# Nanobody variants against a DUF7053 domain-containing protein

The target is a DUF7053 domain-containing protein from Nectriaceae.

Target sequence: MRSQYRFFISIPIPNTLPPEIVLNFIQTYTPTLQSNPVIADFTEKPTDINGITSDPFFGPPDNTLRTFEIHEVITLAPGLRKETRWPTVFQCTPHGIRSRANATAGIVVWAEWVVRPRQDSSSAGSPIEAGNTPSTERTLGEEWELYEEVTIEANRLVMPFVSRTSNDVHREICHKVLAEAMKGYVN

Starting nanobody, numbered sequentially along the chain: EVQLVESGGGLVKPGGSLRLSCAASGFTFSNYAMAWFRQAPGKEREFVSAIFDDGSTDYADSVKGRFTISRDNAKNSLYLQMNSLRAEDTAVYYCAAVAPLGRSGFSIDLPVWGQGTLVTVSS

Modelled complex:
Amino acid sequence: MRSQYRFFISIPIPNTLPPEIVLNFIQTYTPTLQSNPVIADFTEKPTDINGITSDPFFGPPDNTLRTFEIHEVITLAPGLRKETRWPTVFQCTPHGIRSRANATAGIVVWAEWVVRPRQDSSSAGSPIEAGNTPSTERTLGEEWELYEEVTIEANRLVMPFVSRTSNDVHREICHKVLAEAMKGYVN
Amino acid sequence: EVQLVESGGGLVKPGGSLRLSCAASGFTFSNYAMAWFRQAPGKEREFVSAIFDDGSTDYADSVKGRFTISRDNAKNSLYLQMNSLRAEDTAVYYCAAVAPLGRSGFSIDLPVWGQGTLVTVSS
């Protein structure tokens, strides 16, 4: 029996980093893989167009479709390792990217990354803001965000383990992507 | 070889308590997520509780507040303290080991299972 789990990551983009720089950076695709600490390596492979046209998550096939084979190494015990290989497909969108990973144990992960204006948050209505700061305080903070929406489909016996770690992993990846975009921009 | 042996099951009255144990061998216990699942007669196996390598825990809604999962990495042992037991808790309880979780959230094989231990809650 399969189930789905969905979550969101929203990370403010520093005001010193133009959002277009972040957009162009993620649209090269590999920063999202390079920022994943458990991926040992990846190699570009031909895209299976039939597998894409059968998945309504993707838009019409276009020249932005790229596929990578992911190499992951898991240490099971001292001197004992498990190596796995699985595909991830990327496609550009007007304001980001979308991707699908067909990972081990029948796990499927759909992700959409968006560079967008920051939405109002409950932190903007904090007691400190209401009592001590003008209504323009939010113009002093970050104006843009890197947003990721993730949908995971997996066997219900596996889902408790996948869902627990996936949120933390994707948040870490998002932070690292922004850090790498900043390094490339200021250097 | 990976081996999981459950113990501590038995017959108990509603409102009673039991403590299940699982002895593990054949892998680096501290690196694994460990879990309890259960299967009632005529039903599918369902998640009960998990404890991860960092000590964090998760529980099925039906057992929150009544069951407590714990692990002793020095003894390669997993425990489930079951309090306020109900008739609906009657099941075979399985210890499960899930290979080290990939930080990607992707590379998880299906669990290695123990043989199970029967818990019967009956008046």

All structures and binding outcomes here are predicted by computation, and none is measured.

## Step 1: What follows from S to M at position 107 and I to Q at position 108?

The variant ranks lower than the start, which remains the working design. In the binder's CDR3, S107 originally hydrogen bonds to target E72, while I108 lies against target I107, F161 and V162 and forms a backbone hydrogen bond with T104. The variant cannot be placed reliably, and neither mutation can be blamed alone.

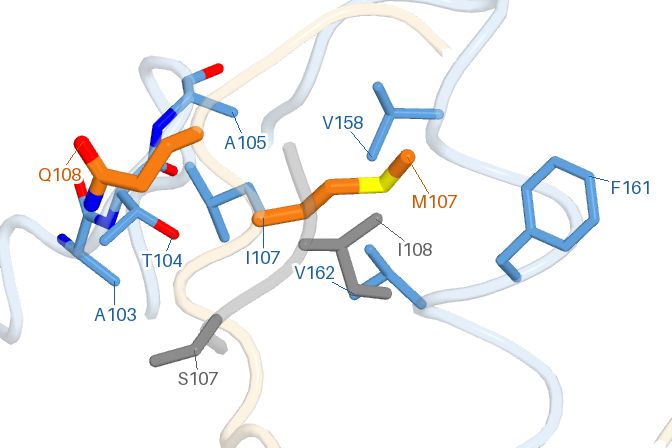
Binder mutations S to M at position 107 and I to Q at position 108, overlaid on the earlier pose, with old side chains gray, new ones orange and target residues, including T104 and F161, blue. Each close-up shows one of several predicted models, with close polar atoms joined by dashes; the text follows the consensus of the predictions, so the two can differ.

## Step 2: How does S to I at position 107 fare?

It scores below the working design and is dropped. Isoleucine lacks the hydroxyl that serine offers target E72 and adds branched bulk. Either could matter, but the new pose is too uncertain to tell.

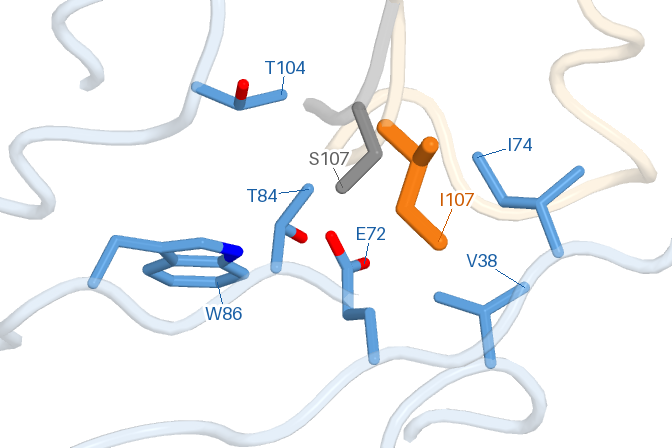
S to I at binder position 107, near target E72, I74 and T84.

## Step 3: What do F to Y at position 52 and A to T at position 99 do?

Together they are predicted to improve binding, and both enter the working design. In CDR2, Y52 keeps an aromatic ring against target R164 and adds a hydroxyl, although in this model neither it nor binder A33 still meets target F161. In CDR3, the larger T99 rests on target L76, which alanine only grazes. Binder L110 also reaches target N155. The credit cannot be divided between the mutations.

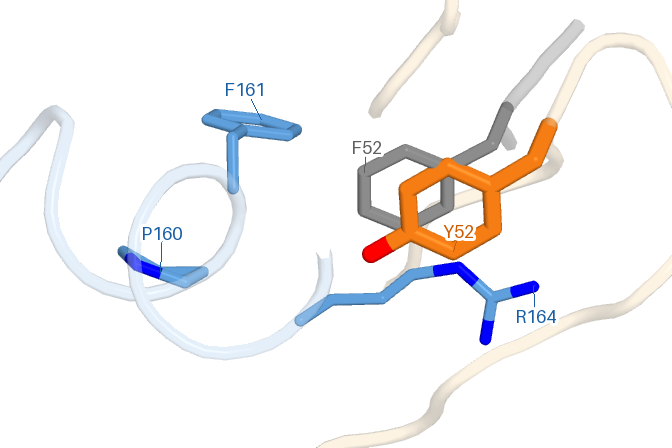
F to Y at binder position 52, beside target P160, F161 and R164.

## Step 4: Does G to S at position 102 matter?

Predicted affinity is higher, and the mutation is kept. Glycine makes no consistent contact from this CDR3 position, whereas serine touches target V38 and I74 and hydrogen bonds to E72. A small donor beside that carboxylate plausibly outweighs binder I108 losing contact with target I107 and V162.

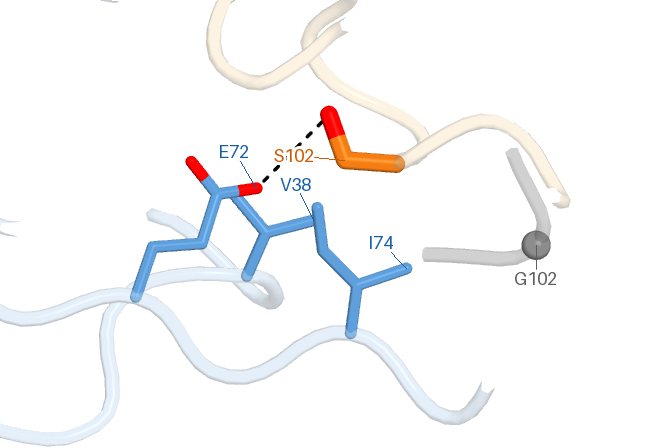
G to S at binder position 102, with the old binder overlaid on the new pose, near target V38, E72 and I74.

## Step 5: What about S to G at position 107 with P to A at position 111?

The pair ranks far lower and is discarded. Binder S107 now hydrogen bonds to target E72 and T84 and touches I74, while binder P111 only brushes target L157, V158 and F161. No dependable pose emerges for the variant. Losing the hydroxyl and loosening CDR3 are both possible causes.

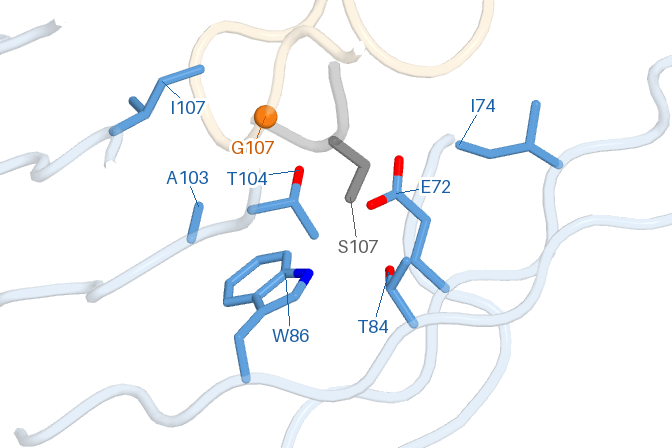
S to G at binder position 107, among target E72, I74, T84 and W86.

## Step 6: Where does V to L at position 98 rank?

It scores far below the working design, so valine stays. Binder V98, early in CDR3, sits against target F161. Leucine is also hydrophobic but longer and may crowd that ring, though the uncertain model cannot confirm a clash.

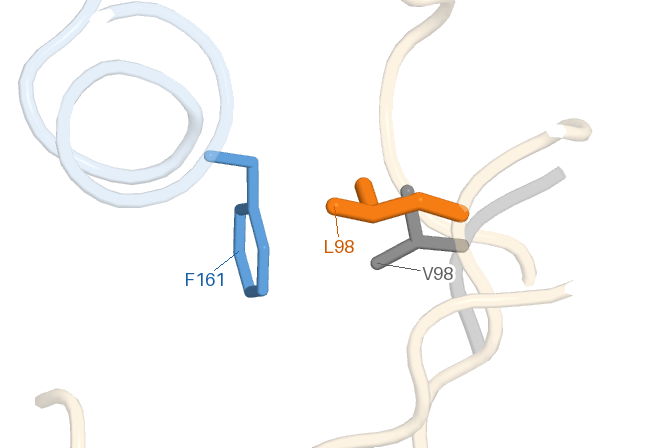
V to L at binder position 98, next to target F161.

## Step 7: What is the effect of Y to R at position 52?

The modelled interface deteriorates sharply, and tyrosine is retained. In the working design, binder Y52 contacts target F161 and R164. Arginine keeps only R164, bringing positive charges together, which probably explains much of the loss. Binder L101 also leaves target F161, while binder I108 regains target V162.

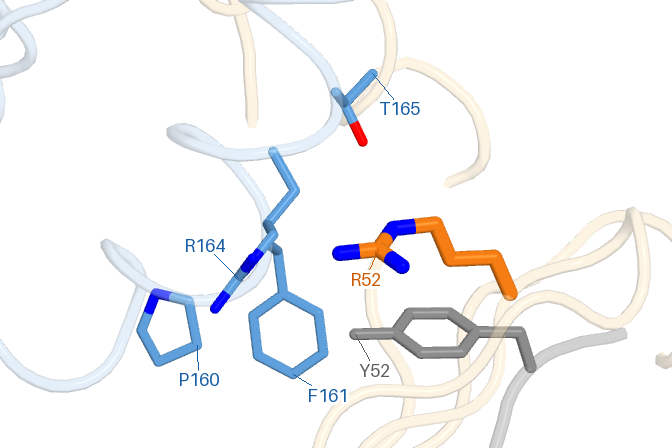
Y to R at binder position 52, near target F161, R164 and T165.

## Step 8: How does I to K at position 108 compare?

Predicted affinity is far lower, and the mutation is rejected. Binder I108 nestles against target V158 and F161, with a backbone hydrogen bond to T104. The lysine variant has no trustworthy placement, but a charge would be expected to suit this nonpolar patch poorly. The result with polar glutamine in step 1 is compatible with that reading.

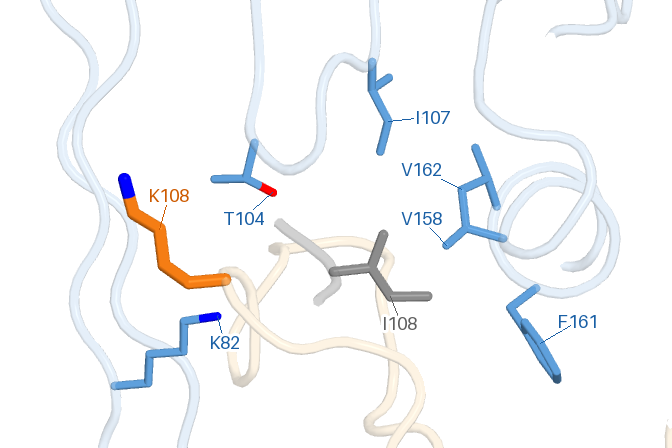
I to K at binder position 108, overlaid on the earlier pose, near target T104, V158 and F161.

## Step 9: What comes of P to V at position 100 and R to Y at position 103?

They are predicted to impair binding severely, and neither is kept. Binder P100 leans on target L76, whereas valine finds no stable partner. The pose shifts, and the backbone hydrogen bond at binder position 103 moves from target T165 to H170. Binder L101, F106 and S107 lose target F161, W86 and T84, respectively. The disturbance thus spreads along CDR3, but cannot be traced to one mutation.

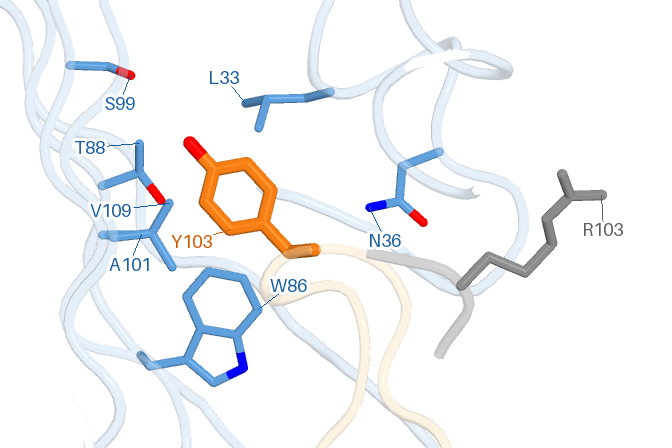
R to Y at binder position 103, with the old binder overlaid on the new pose, near target L33, N36 and W86.

## Step 10: What happens with Y to N at position 52?

The variant ranks far lower and is set aside. Asparagine is small and polar, without the broad ring that tyrosine lays against target F161 and R164. That missing surface is a likely cause, although the new contacts cannot be modelled with confidence.

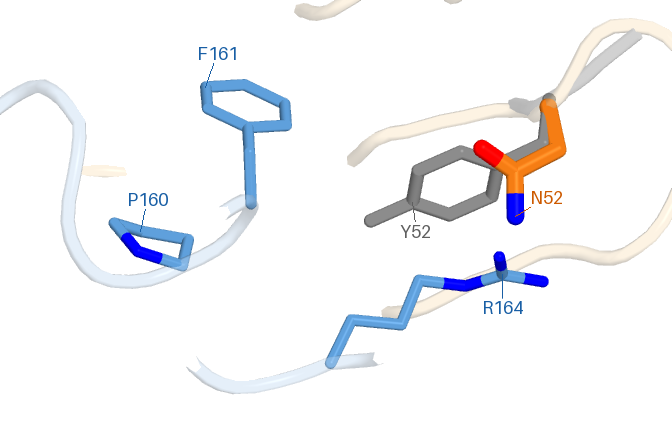
Y to N at binder position 52, overlaid on the earlier pose, beside target P160, F161 and R164.

## Step 11: How does T to F at position 99 turn out?

It scores far below the working design, which keeps threonine. Both side chains touch target L76, but with phenylalanine, binder P100 loses that same leucine and binder S107 loses its hydrogen bond to target T84. The bulky ring may displace CDR3, at a cost that a gained salt bridge between binder D54 and target R164 does not cover.

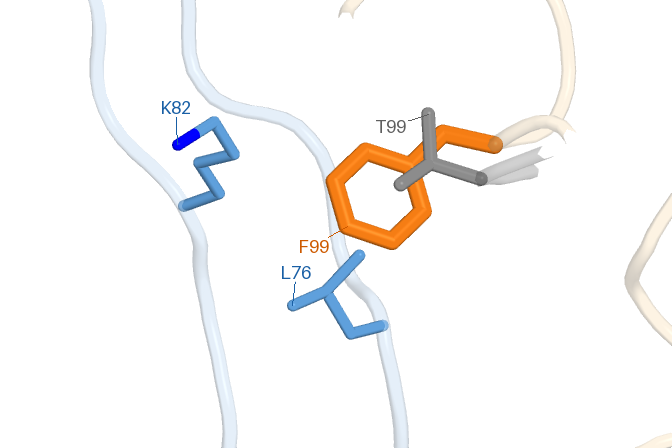
T to F at binder position 99, near target L76 and K82.

## Step 12: What does F to L at position 106 change?

The modelled interface improves, and leucine joins the working design. Like phenylalanine, it fits against target W86, A103 and V109 and keeps the backbone hydrogen bonding between CDR3 and target T104. These unchanged contacts do not explain the gain, though a smaller hydrophobic group may fit more easily. Elsewhere, binder D54 replaces D58 as the salt-bridge partner of target R164, and binder R103 reaches target V169.

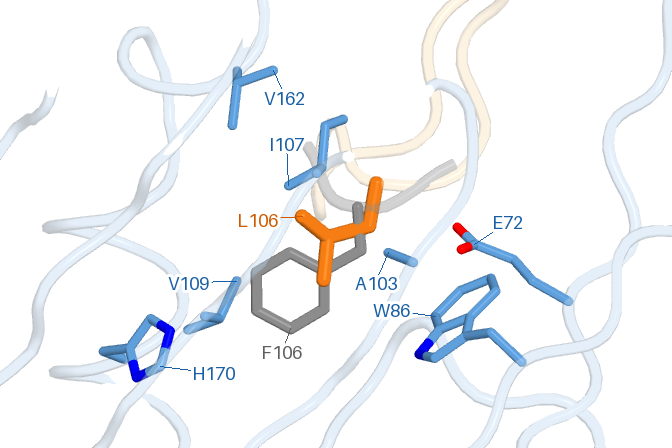
F to L at binder position 106, among target W86, A103 and V109.

## Step 13: How do S to G at position 56 and P to D at position 111 fare?

Predicted affinity is lower, so both are dropped. In CDR2, glycine gives up serine's hydrogen bond to target R164. In CDR3, aspartate loses proline's light contact with target L157 and V158, nonpolar residues that offer a charge little. Other contacts are traded, with binder A50 gaining target F161 and binder E44 losing target M1. Either mutation could be responsible.

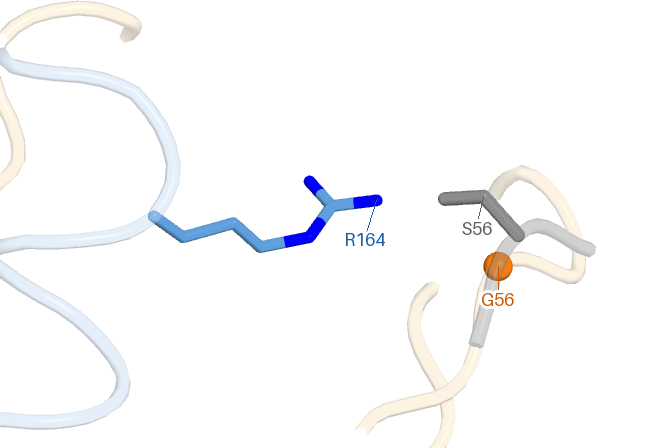
S to G at binder position 56, beside target R164.

## Step 14: Where does Y to W at position 52 rank?

It ranks far lower, and tyrosine stays. Tryptophan still contacts target F161 and R164, but binder L101, R103 and I108 lose target F161, V169 and V158, respectively. Aromatic character alone seems insufficient, perhaps because the larger ring unsettles CDR3.

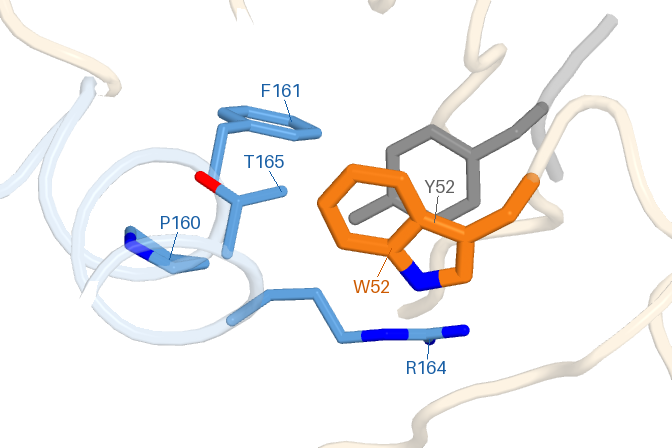
Y to W at binder position 52, near target P160, F161 and R164.

## Step 15: What does Y to R at position 52 do in the current working design?

It is again predicted to impair binding greatly and is not kept. Arginine loses tyrosine's contacts with target F161 and R164, while its charge remains close to R164. Binder D54 loses its salt bridge to that residue, and binder R103 loses target T165 and V169. Gains elsewhere, such as binder A33 meeting target F161, apparently cannot offset these losses and the likely repulsion.

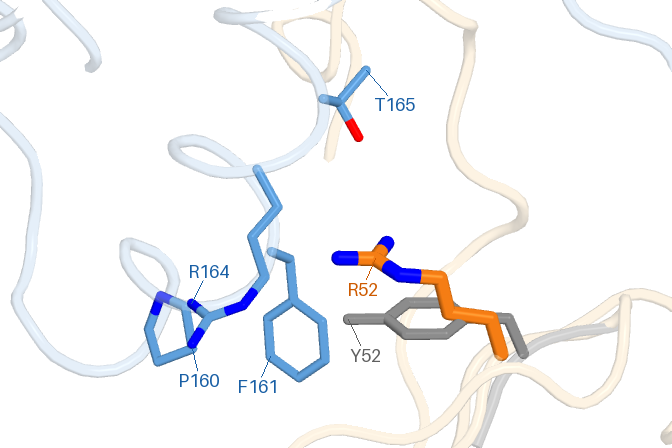
Y to R at binder position 52, with target P160, F161, R164 and T165.

## Step 16: What results from L to D at position 106?

The variant scores far below the working design, so leucine remains. Aspartate still touches target V109 and gains a hydrogen bond to H170, but loses W86, A103 and the backbone bonding with T104. Binder S102 also loses its hydrogen bond to target E72. A short, charged side chain probably suits this largely hydrophobic site much less than leucine or phenylalanine does.

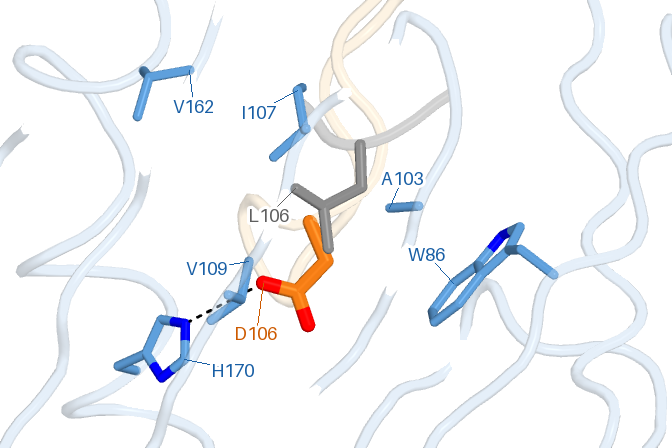
L to D at binder position 106, near target W86, V109 and H170.

## The final design

The best design comes from step 12 and ranks far higher than the start. It carries F to Y at position 52, A to T at position 99, G to S at position 102 and F to L at position 106, and its interface is predicted with confidence.

Final sequence: EVQLVESGGGLVKPGGSLRLSCAASGFTFSNYAMAWFRQAPGKEREFVSAIYDDGSTDYADSVKGRFTISRDNAKNSLYLQMNSLRAEDTAVYYCAAVTPLSRSGLSIDLPVWGQGTLVTVSS

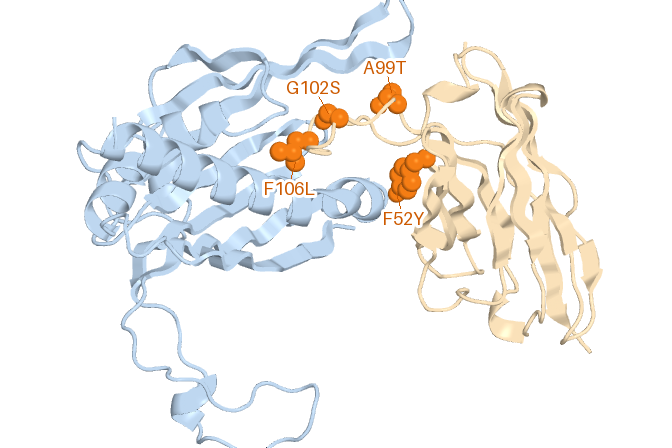
The whole final complex, with the target pale blue, the binder pale orange and side chains that differ from the start as orange spheres.

## What this target wants from a binder

The predictions favor closely fitted hydrophobic side chains in CDR3: leucine at position 106 against target W86, A103 and V109, isoleucine at 108 against target V158 and F161, and valine at 98 against target F161. Binder L101 and framework residues A35, F37, F47 and W113 also cover the patch formed by target L157, P160 and F161, though none is varied here.

Near target E72, the models favor small hydrogen-bond donors, with serine at binder positions 102 and 107. Around target R164, they favor a neutral, single aromatic ring at binder position 52, accompanied by D54 and S56. Beside target L76, the best-ranked design has the compact pair T99 and P100.

The predictions argue against charge at binder positions 106 and 108, against arginine, asparagine or tryptophan at 52, and against replacing serine at 107. They also disfavor leucine at 98 and phenylalanine at 99, which suggests that fit matters more here than added hydrophobic bulk.